The target was the HicB protein from Chroococcales: MMKYKGYEAKIEYDEEDRLFFGRVINIKDVIVFDGLSVDELEQAFHEVIDEYLSDCQTLNKTPEKPISQLSSLMSGE

The starting antibody Fv, with its heavy chain (HC) and light chain (LC) each numbered sequentially, was: VH: QVQLVQSGAEVKKPGSSVKVSCKASGYTGRYYQIHWVRQAPGQGLEWMGIIFMVSGHAYYNQRFKGRVTITADESTSTAYMELSSLRSEDTAVYYCARNTIFAAALAYWGQGTLVTVSS VL: DIVMTQTPLSLSVTPGQPASISCRSSQSLLDDNGINRLHWYLQKPGQSPQLLIYKASDRASGVPDRFSGSGSGTDFTLKISRVEAEDVGVYYCMQTFKLPHTFGQGTKLEIK

Structure prediction before any mutation:
Amino acid sequence: MMKYKGYEAKIEYDEEDRLFFGRVINIKDVIVFDGLSVDELEQAFHEVIDEYLSDCQTLNKTPEKPISQLSSLMSGE
Amino acid sequence: QVQLVQSGAEVKKPGSSVKVSCKASGYTGRYYQIHWVRQAPGQGLEWMGIIFMVSGHAYYNQRFKGRVTITADESTSTAYMELSSLRSEDTAVYYCARNTIFAAALAYWGQGTLVTVSS
Amino acid sequence: DIVMTQTPLSLSVTPGQPASISCRSSQSLLDDNGINRLHWYLQKPGQSPQLLIYKASDRASGVPDRFSGSGSGTDFTLKISRVEAEDVGVYYCMQTFKLPHTFGQGTKLEIK
């Protein structure tokens, strides 16, 4: 499980096509990347998250946050 | 705005090859995919393959039995699709399309390239 | 390959009336994040396809609210609450759950 700026990604293996790719989890936006090594995948993950945040700002879209933490904090703020 | 501009129409003979280009421009990041989709006259859409622009890795629909090759030049934001051993059934409009980083859906489409295969 | 089946293949609608198009997949399109990887496109006469609905129910930018998508798993529906002349064309569903990605056969919508 890769982590960066509060986002997490998992590495998925597609058995039919014998390919590896990364997917950001616990969000509804679909953010994917690929690579030939763990180092390449980690670099791609960091870059795709940075591009996601930049694109959200440009498009005036609020970046999604991972779903797992939102409801438990509303009353305690 | 994101734009996909494809190379012009081509007329080819059976047995030859065609290479169609797709240049992405506008405000875009590095990490996107280009898909290739074709449409024979009067027919539906057929997905041909995808390329990850940064890695250069391409993944293909097996229906083309290795006749399709998809490549990318990240430095010019250009993807290429080459179809070899052309047959009359390959007469179609060939589209490139880009997904957004927010969804796997094809949000941006090129104008299409008509490839006519005739003797 | 995931087979996508659209019904009807052709639809003739009086302007102002609703339309409904069905898309059925041969296996579930619901991913591990709870997202249906099913999208809808419209190809107007002489044009490239354009995205209407993504992730089963989200409208793409600039798409009028008379278009709506619903469904989950294997059964999906595109609805047009009031058909207008500009809505003519061929509607396609597409799955992006597995490679190769696949389209439905298309549904041609005409005004009668």

Nothing was measured in a laboratory; all structures and outcomes were computed.

The first trial combined HC p.Tyr27His with LC p.Lys55Glu, and predicted affinity was lower, so neither was kept. HC Tyr27 had only grazed target Asp55, while LC Lys55 had hydrogen bonded to the backbone of target Lys28. Glutamate cannot donate such a bond, but the variant could not be placed reliably on the target, so that explanation remained tentative.

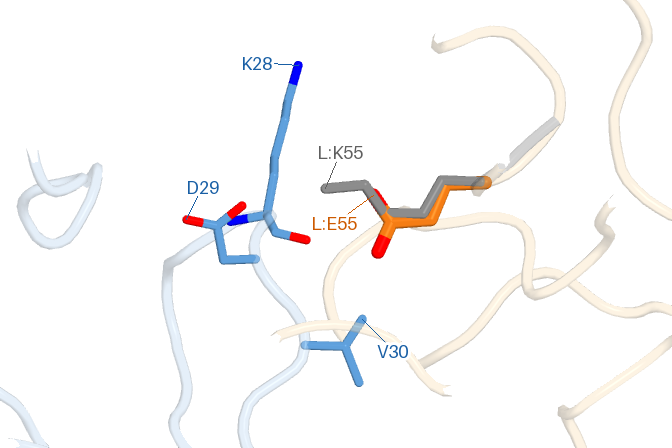
LC p.Lys55Glu is overlaid on the earlier design's pose, with the old side chain gray, the new one orange and target Lys28, Asp29 and Val30 blue. In every panel, a dashed line is a polar contact in that particular model; the text goes by what most predictions agree on, which may be fewer bonds.

In trial 2, HC p.Val54Tyr was predicted to stabilize the complex, giving the best design so far. Valine had made no consistent contact. The longer tyrosine lay against target Asp34 and Ala44 and hydrogen bonded to both the side chain and backbone of Asp34, so its reach probably accounted for the gain.

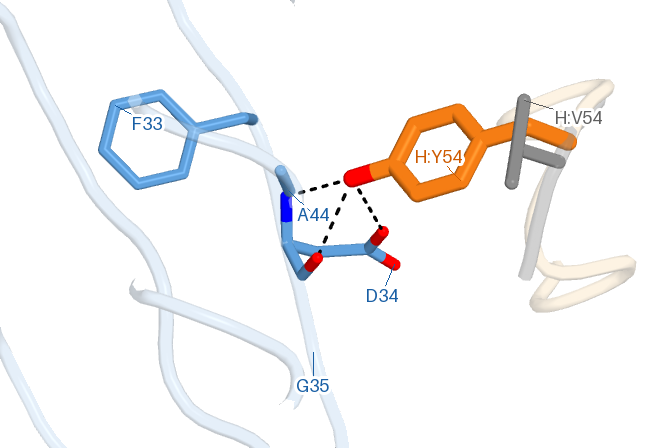
HC p.Val54Tyr is shown with target Phe33, Asp34, Gly35 and Ala44.

Trial 3 added LC p.Ile35Val, which raised predicted affinity and was kept. Both side chains rested on target Lys28, but the backbones of LC Asn33 and LC Gly34 now also hydrogen bonded to that lysine, and HC Phe52 reached target Val32. Trimming one carbon may have let the loop settle closer.

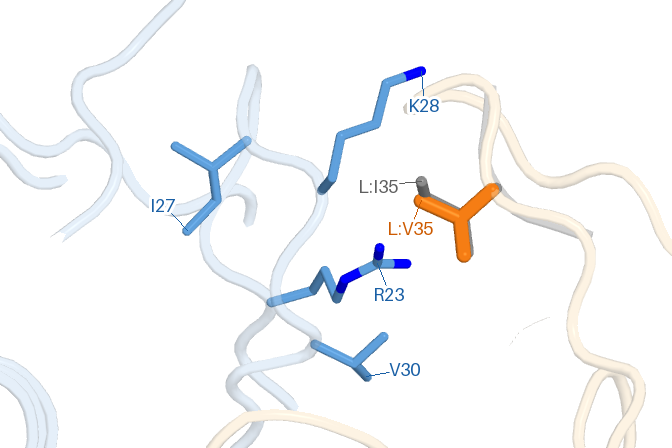
LC p.Ile35Val appears beside target Arg23, Ile27, Lys28 and Val30.

With HC p.Ile101Tyr in trial 4, predicted affinity was far lower, and isoleucine stayed. It had touched target Asp55, whereas tyrosine also met Glu51 and Tyr52. Elsewhere, HC Ala104 gained target Val30, but HC Tyr54 lost target Ala44 and HC Phe102 lost target Cys56. The bulky ring may have made its contacts at the expense of the surrounding fit.

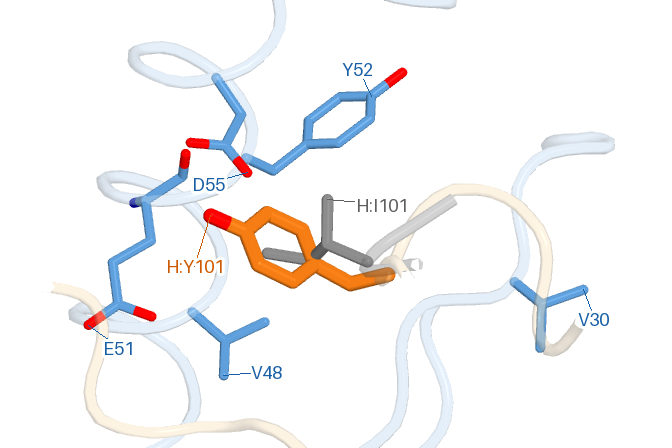
HC p.Ile101Tyr is drawn with target Val48, Glu51, Tyr52 and Asp55.

Trial 5, LC p.Gly34Asp, left predicted affinity essentially unchanged and was not adopted. Either residue bonded to target Lys28 through its own backbone, which probably made the added side chain unimportant.

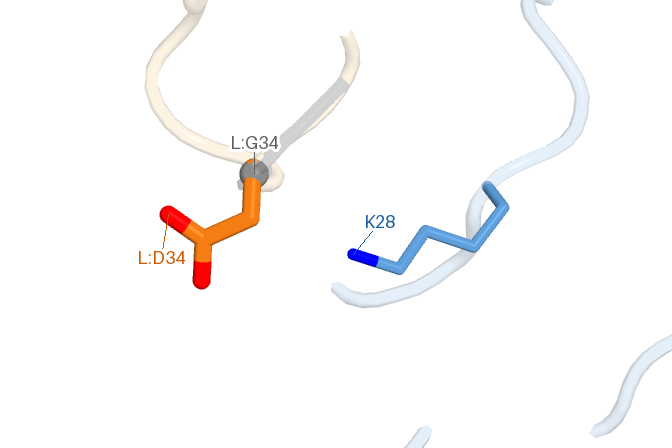
LC p.Gly34Asp is shown next to target Lys28.

Trial 6 paired HC p.Tyr31Phe with HC p.Ala103Asn. Together they were predicted to stabilize the complex, and both were carried forward. HC Phe31 gave up a hydrogen bond to target Glu47 but stayed against the helix bearing Ala44, Glu47, Val48 and Glu51, and also touched target Phe33. HC Asn103 formed a backbone-to-backbone hydrogen bond with target Val30, which alanine had only brushed. Either change could have helped.

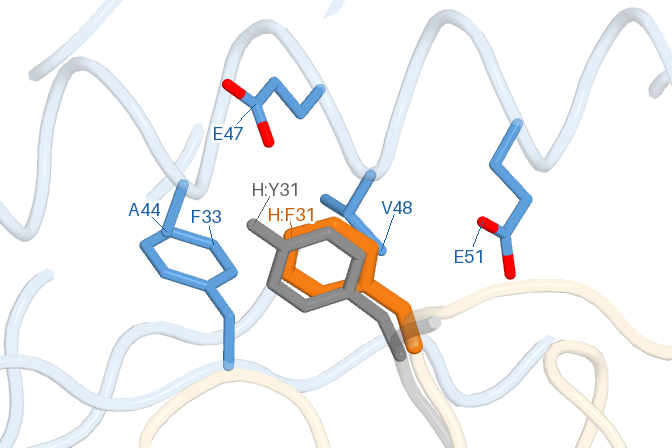
HC p.Tyr31Phe appears with target Phe33, Ala44, Glu47, Val48 and Glu51.

HC p.Phe52His and HC p.Phe102Tyr, in trial 7, were predicted to destabilize the complex and were dropped. HC His52 kept contact with target Asp34 but lost Phe33, while HC Tyr102 retained its backbone bond to target Val30 but lost Asp55 and Cys56. Both substitutions added polarity where a plain hydrophobic ring may have fitted better.

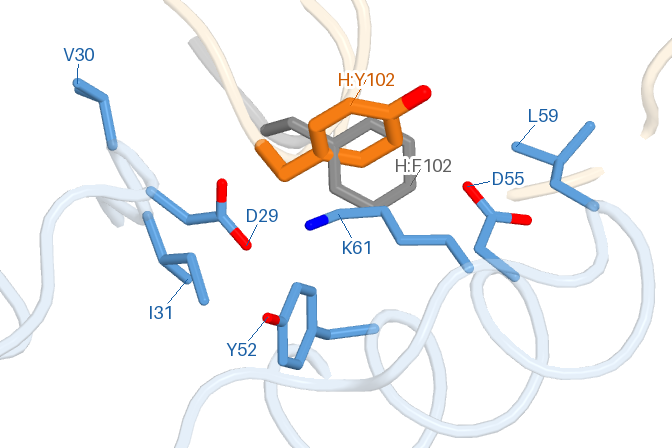
HC p.Phe102Tyr is shown among target Asp29, Val30, Tyr52, Asp55, Leu59 and Lys61.

Predicted affinity was higher with LC p.Arg37Leu in trial 8, and this variant became the best design so far. The binder's arginine had sat near target Arg23, putting two positive charges together. Leucine presumably relieved that repulsion while preserving contact with target Val30. HC Asn103 also settled against that valine, and HC Tyr54 regained target Ala44.

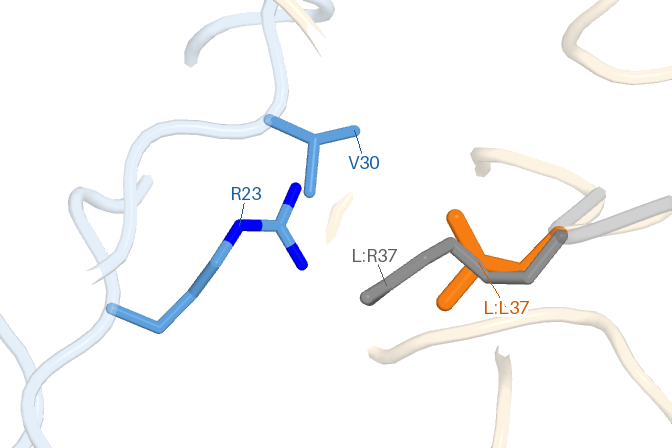
LC p.Arg37Leu is drawn beside target Arg23 and Val30.

Trial 9 introduced HC p.Phe31Arg and HC p.Phe52Ser, a pair predicted to destabilize the complex severely. Neither was retained. HC Arg31 formed a salt bridge with target Glu47 but lost Val48 and the backbone bond to Glu51. HC Ser52 hydrogen bonded to target Asp34, whereas phenylalanine had covered Phe21, Val32, Phe33 and Asp34. The new polar bonds apparently could not repay the loss of aromatic packing.

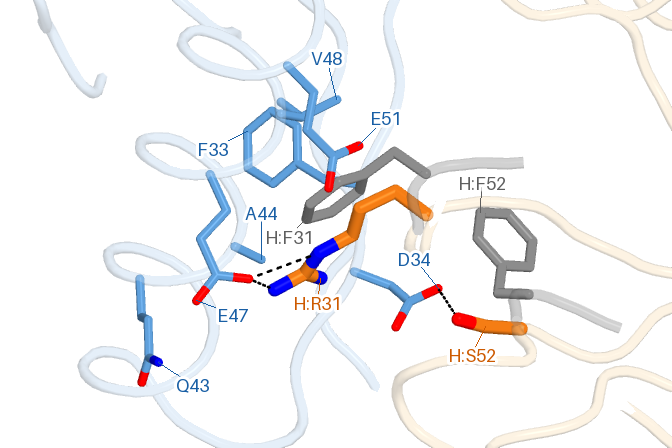
HC p.Phe31Arg and HC p.Phe52Ser appear with target Phe33, Asp34, Ala44, Glu47, Val48 and Glu51.

In trial 10, HC p.Ala104Thr with LC p.Asp32Gln gave higher predicted affinity, and both were kept. HC Thr104 packed against target Val32, where alanine had merely skimmed Val30. LC Gln32 surrendered a salt bridge to target Lys10, while LC Asn33 gained a bond to the backbone of target Ile27 and LC Leu99 met target Phe21. These gains may have outweighed the salt bridge, though neither substitution was tested alone.

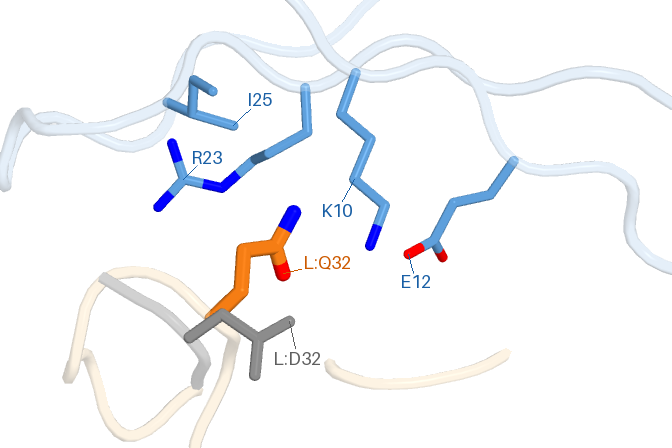
LC p.Asp32Gln is shown with target Lys10, Glu12, Arg23 and Ile25.

Trial 11 tested HC p.Phe31Ile with HC p.Tyr59Ile; predicted affinity fell, and the pair was set aside. HC Ile31 lost target Glu51, including the backbone bond. HC Ile59 touched target Asp17 and Phe21 but no longer Leu19 or Asp34. The hydrogen bonds from HC Tyr59 and HC His57 to target Asp34 both disappeared, so either site could have contributed.

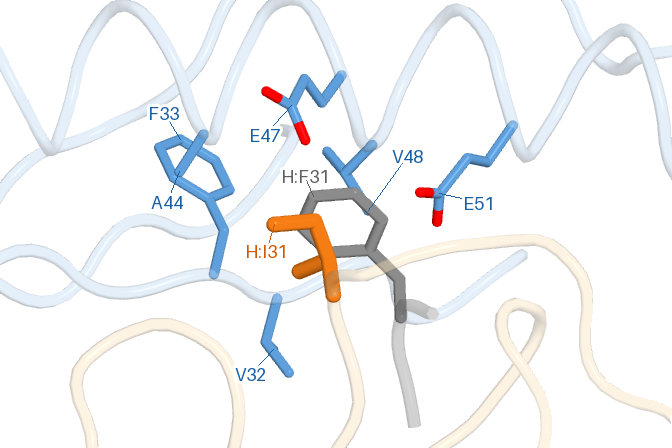
HC p.Phe31Ile is drawn with target Val32, Phe33, Ala44, Glu47, Val48 and Glu51.

HC p.Phe31Leu came alone in trial 12 and was predicted to destabilize the complex, so phenylalanine remained. Leucine still touched target Glu47, Val48 and Glu51, but lost Ala44 and the backbone bond to Glu51. Hydrophobicity alone seemed insufficient, perhaps because a flat ring spanned this helix better.

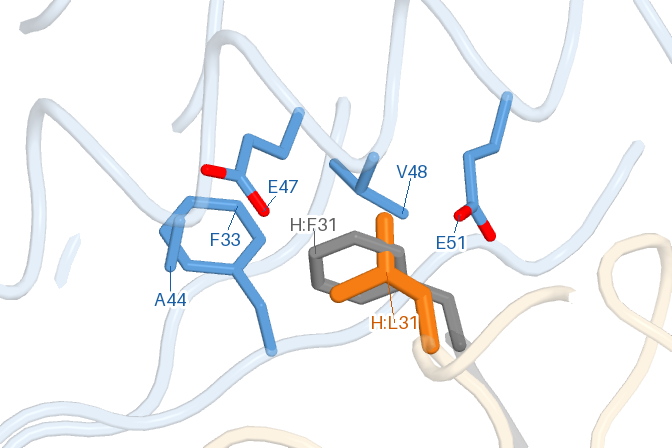
HC p.Phe31Leu appears beside target Phe33, Ala44, Glu47, Val48 and Glu51.

Trial 13 joined HC p.Ile101Phe to LC p.Lys98Tyr. Predicted affinity was much lower, and both were discarded. HC Phe101 touched the same target residues as isoleucine, and neither residue at LC position 98 made lasting contact. HC Tyr54 lost target Glu47 and HC His57 lost target Gly35. The contacts did not fully explain so large a drop, although it echoed the earlier ring at HC position 101.

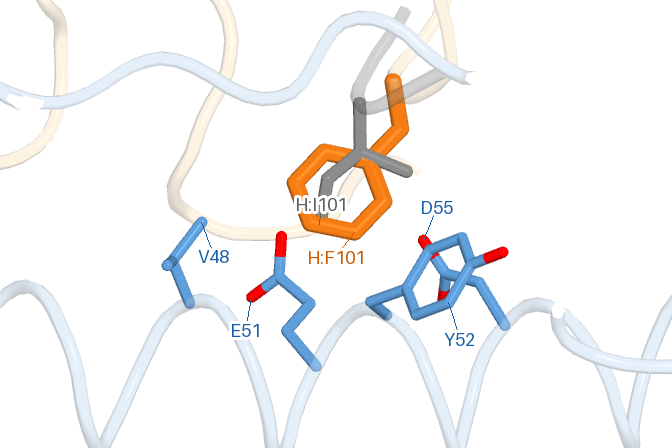
HC p.Ile101Phe is shown with target Val48, Glu51, Tyr52 and Asp55.

In trial 14, HC p.Asn103Gly and LC p.Asn33Asp lowered predicted affinity and were not kept. HC Gly103 preserved the backbone bond to target Val30 but not the packing. LC Asp33 gained a salt bridge with target Arg23 yet lost bonds to the backbone of Val24 and Ile27, plausibly because aspartate lacks asparagine's hydrogen-donating amide.

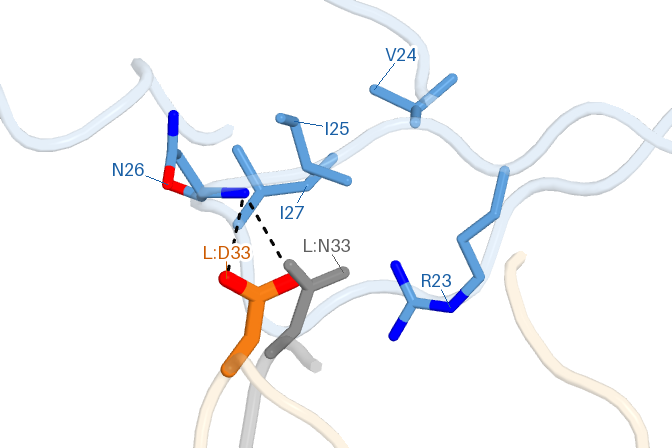
LC p.Asn33Asp is drawn with target Arg23, Val24, Ile25, Asn26 and Ile27.

Trial 15 combined HC p.Ile101Val with LC p.Asn33Asp, was predicted to destabilize the complex, and left the best design so far in place. The shorter HC Val101 no longer reached target Val48 or Glu51, and LC Asp33 again lost the bonds to target Val24 and Ile27. The shared aspartate was a reasonable suspect, but its effect was never isolated.

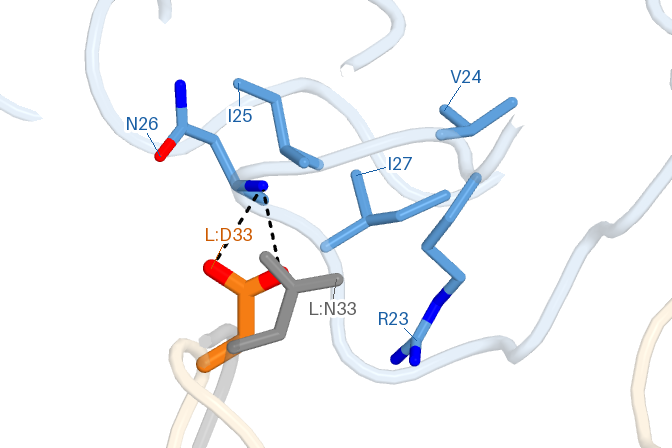
LC p.Asn33Asp appears alongside target residues Arg23 through Ile27.

The best design overall came from trial 10, with far higher predicted affinity than the start. It carried HC p.Tyr31Phe, p.Val54Tyr, p.Ala103Asn and p.Ala104Thr, together with LC p.Asp32Gln, p.Ile35Val and p.Arg37Leu.

Its sequence was: VH: QVQLVQSGAEVKKPGSSVKVSCKASGYTGRFYQIHWVRQAPGQGLEWMGIIFMYSGHAYYNQRFKGRVTITADESTSTAYMELSSLRSEDTAVYYCARNTIFNTALAYWGQGTLVTVSS VL: DIVMTQTPLSLSVTPGQPASISCRSSQSLLDQNGVNLLHWYLQKPGQSPQLLIYKASDRASGVPDRFSGSGSGTDFTLKISRVEAEDVGVYYCMQTFKLPHTFGQGTKLEIK

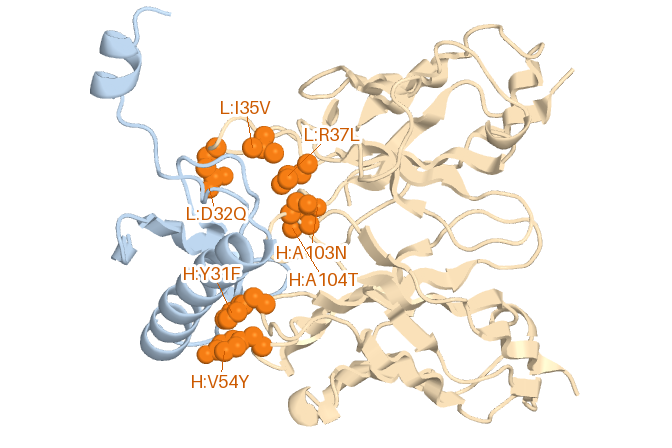
The whole complex shows the target in pale blue and the binder in pale orange, with side chains that differ from the start as orange spheres.

Against the target's helical face, the predictions favored closely fitted hydrophobic side chains: phenylalanine at HC 31 over Ala44 and Val48, isoleucine at HC 101 against Val48 and Tyr52, and phenylalanine at HC 102 among Tyr52, Cys56 and Leu59. Tyrosine was preferred at HC 54, although its modelled hydrogen bonding shifted from target Asp34 to Glu47. On the strands, they favored HC Phe52 over target Phe21 and Phe33, with HC Ser55, His57 and Tyr59 hydrogen bonding to target Asp34. Along the target stretch from Val24 to Val32, the preferred design offered hydrogen bond donors at LC Asn33 and LC Lys55, aliphatic packing from LC Val35 and LC Leu37, and close contact from HC Asn103 and HC Thr104.

The predictions disfavored rings at HC 101, nonaromatic residues at HC 31, polar replacements at HC 52, aspartate at LC 33 and a positive charge at LC 37 near target Arg23, though several of these lessons rested only on paired substitutions. Overall, they rewarded snug packing and backbone hydrogen bonds more consistently than added salt bridges.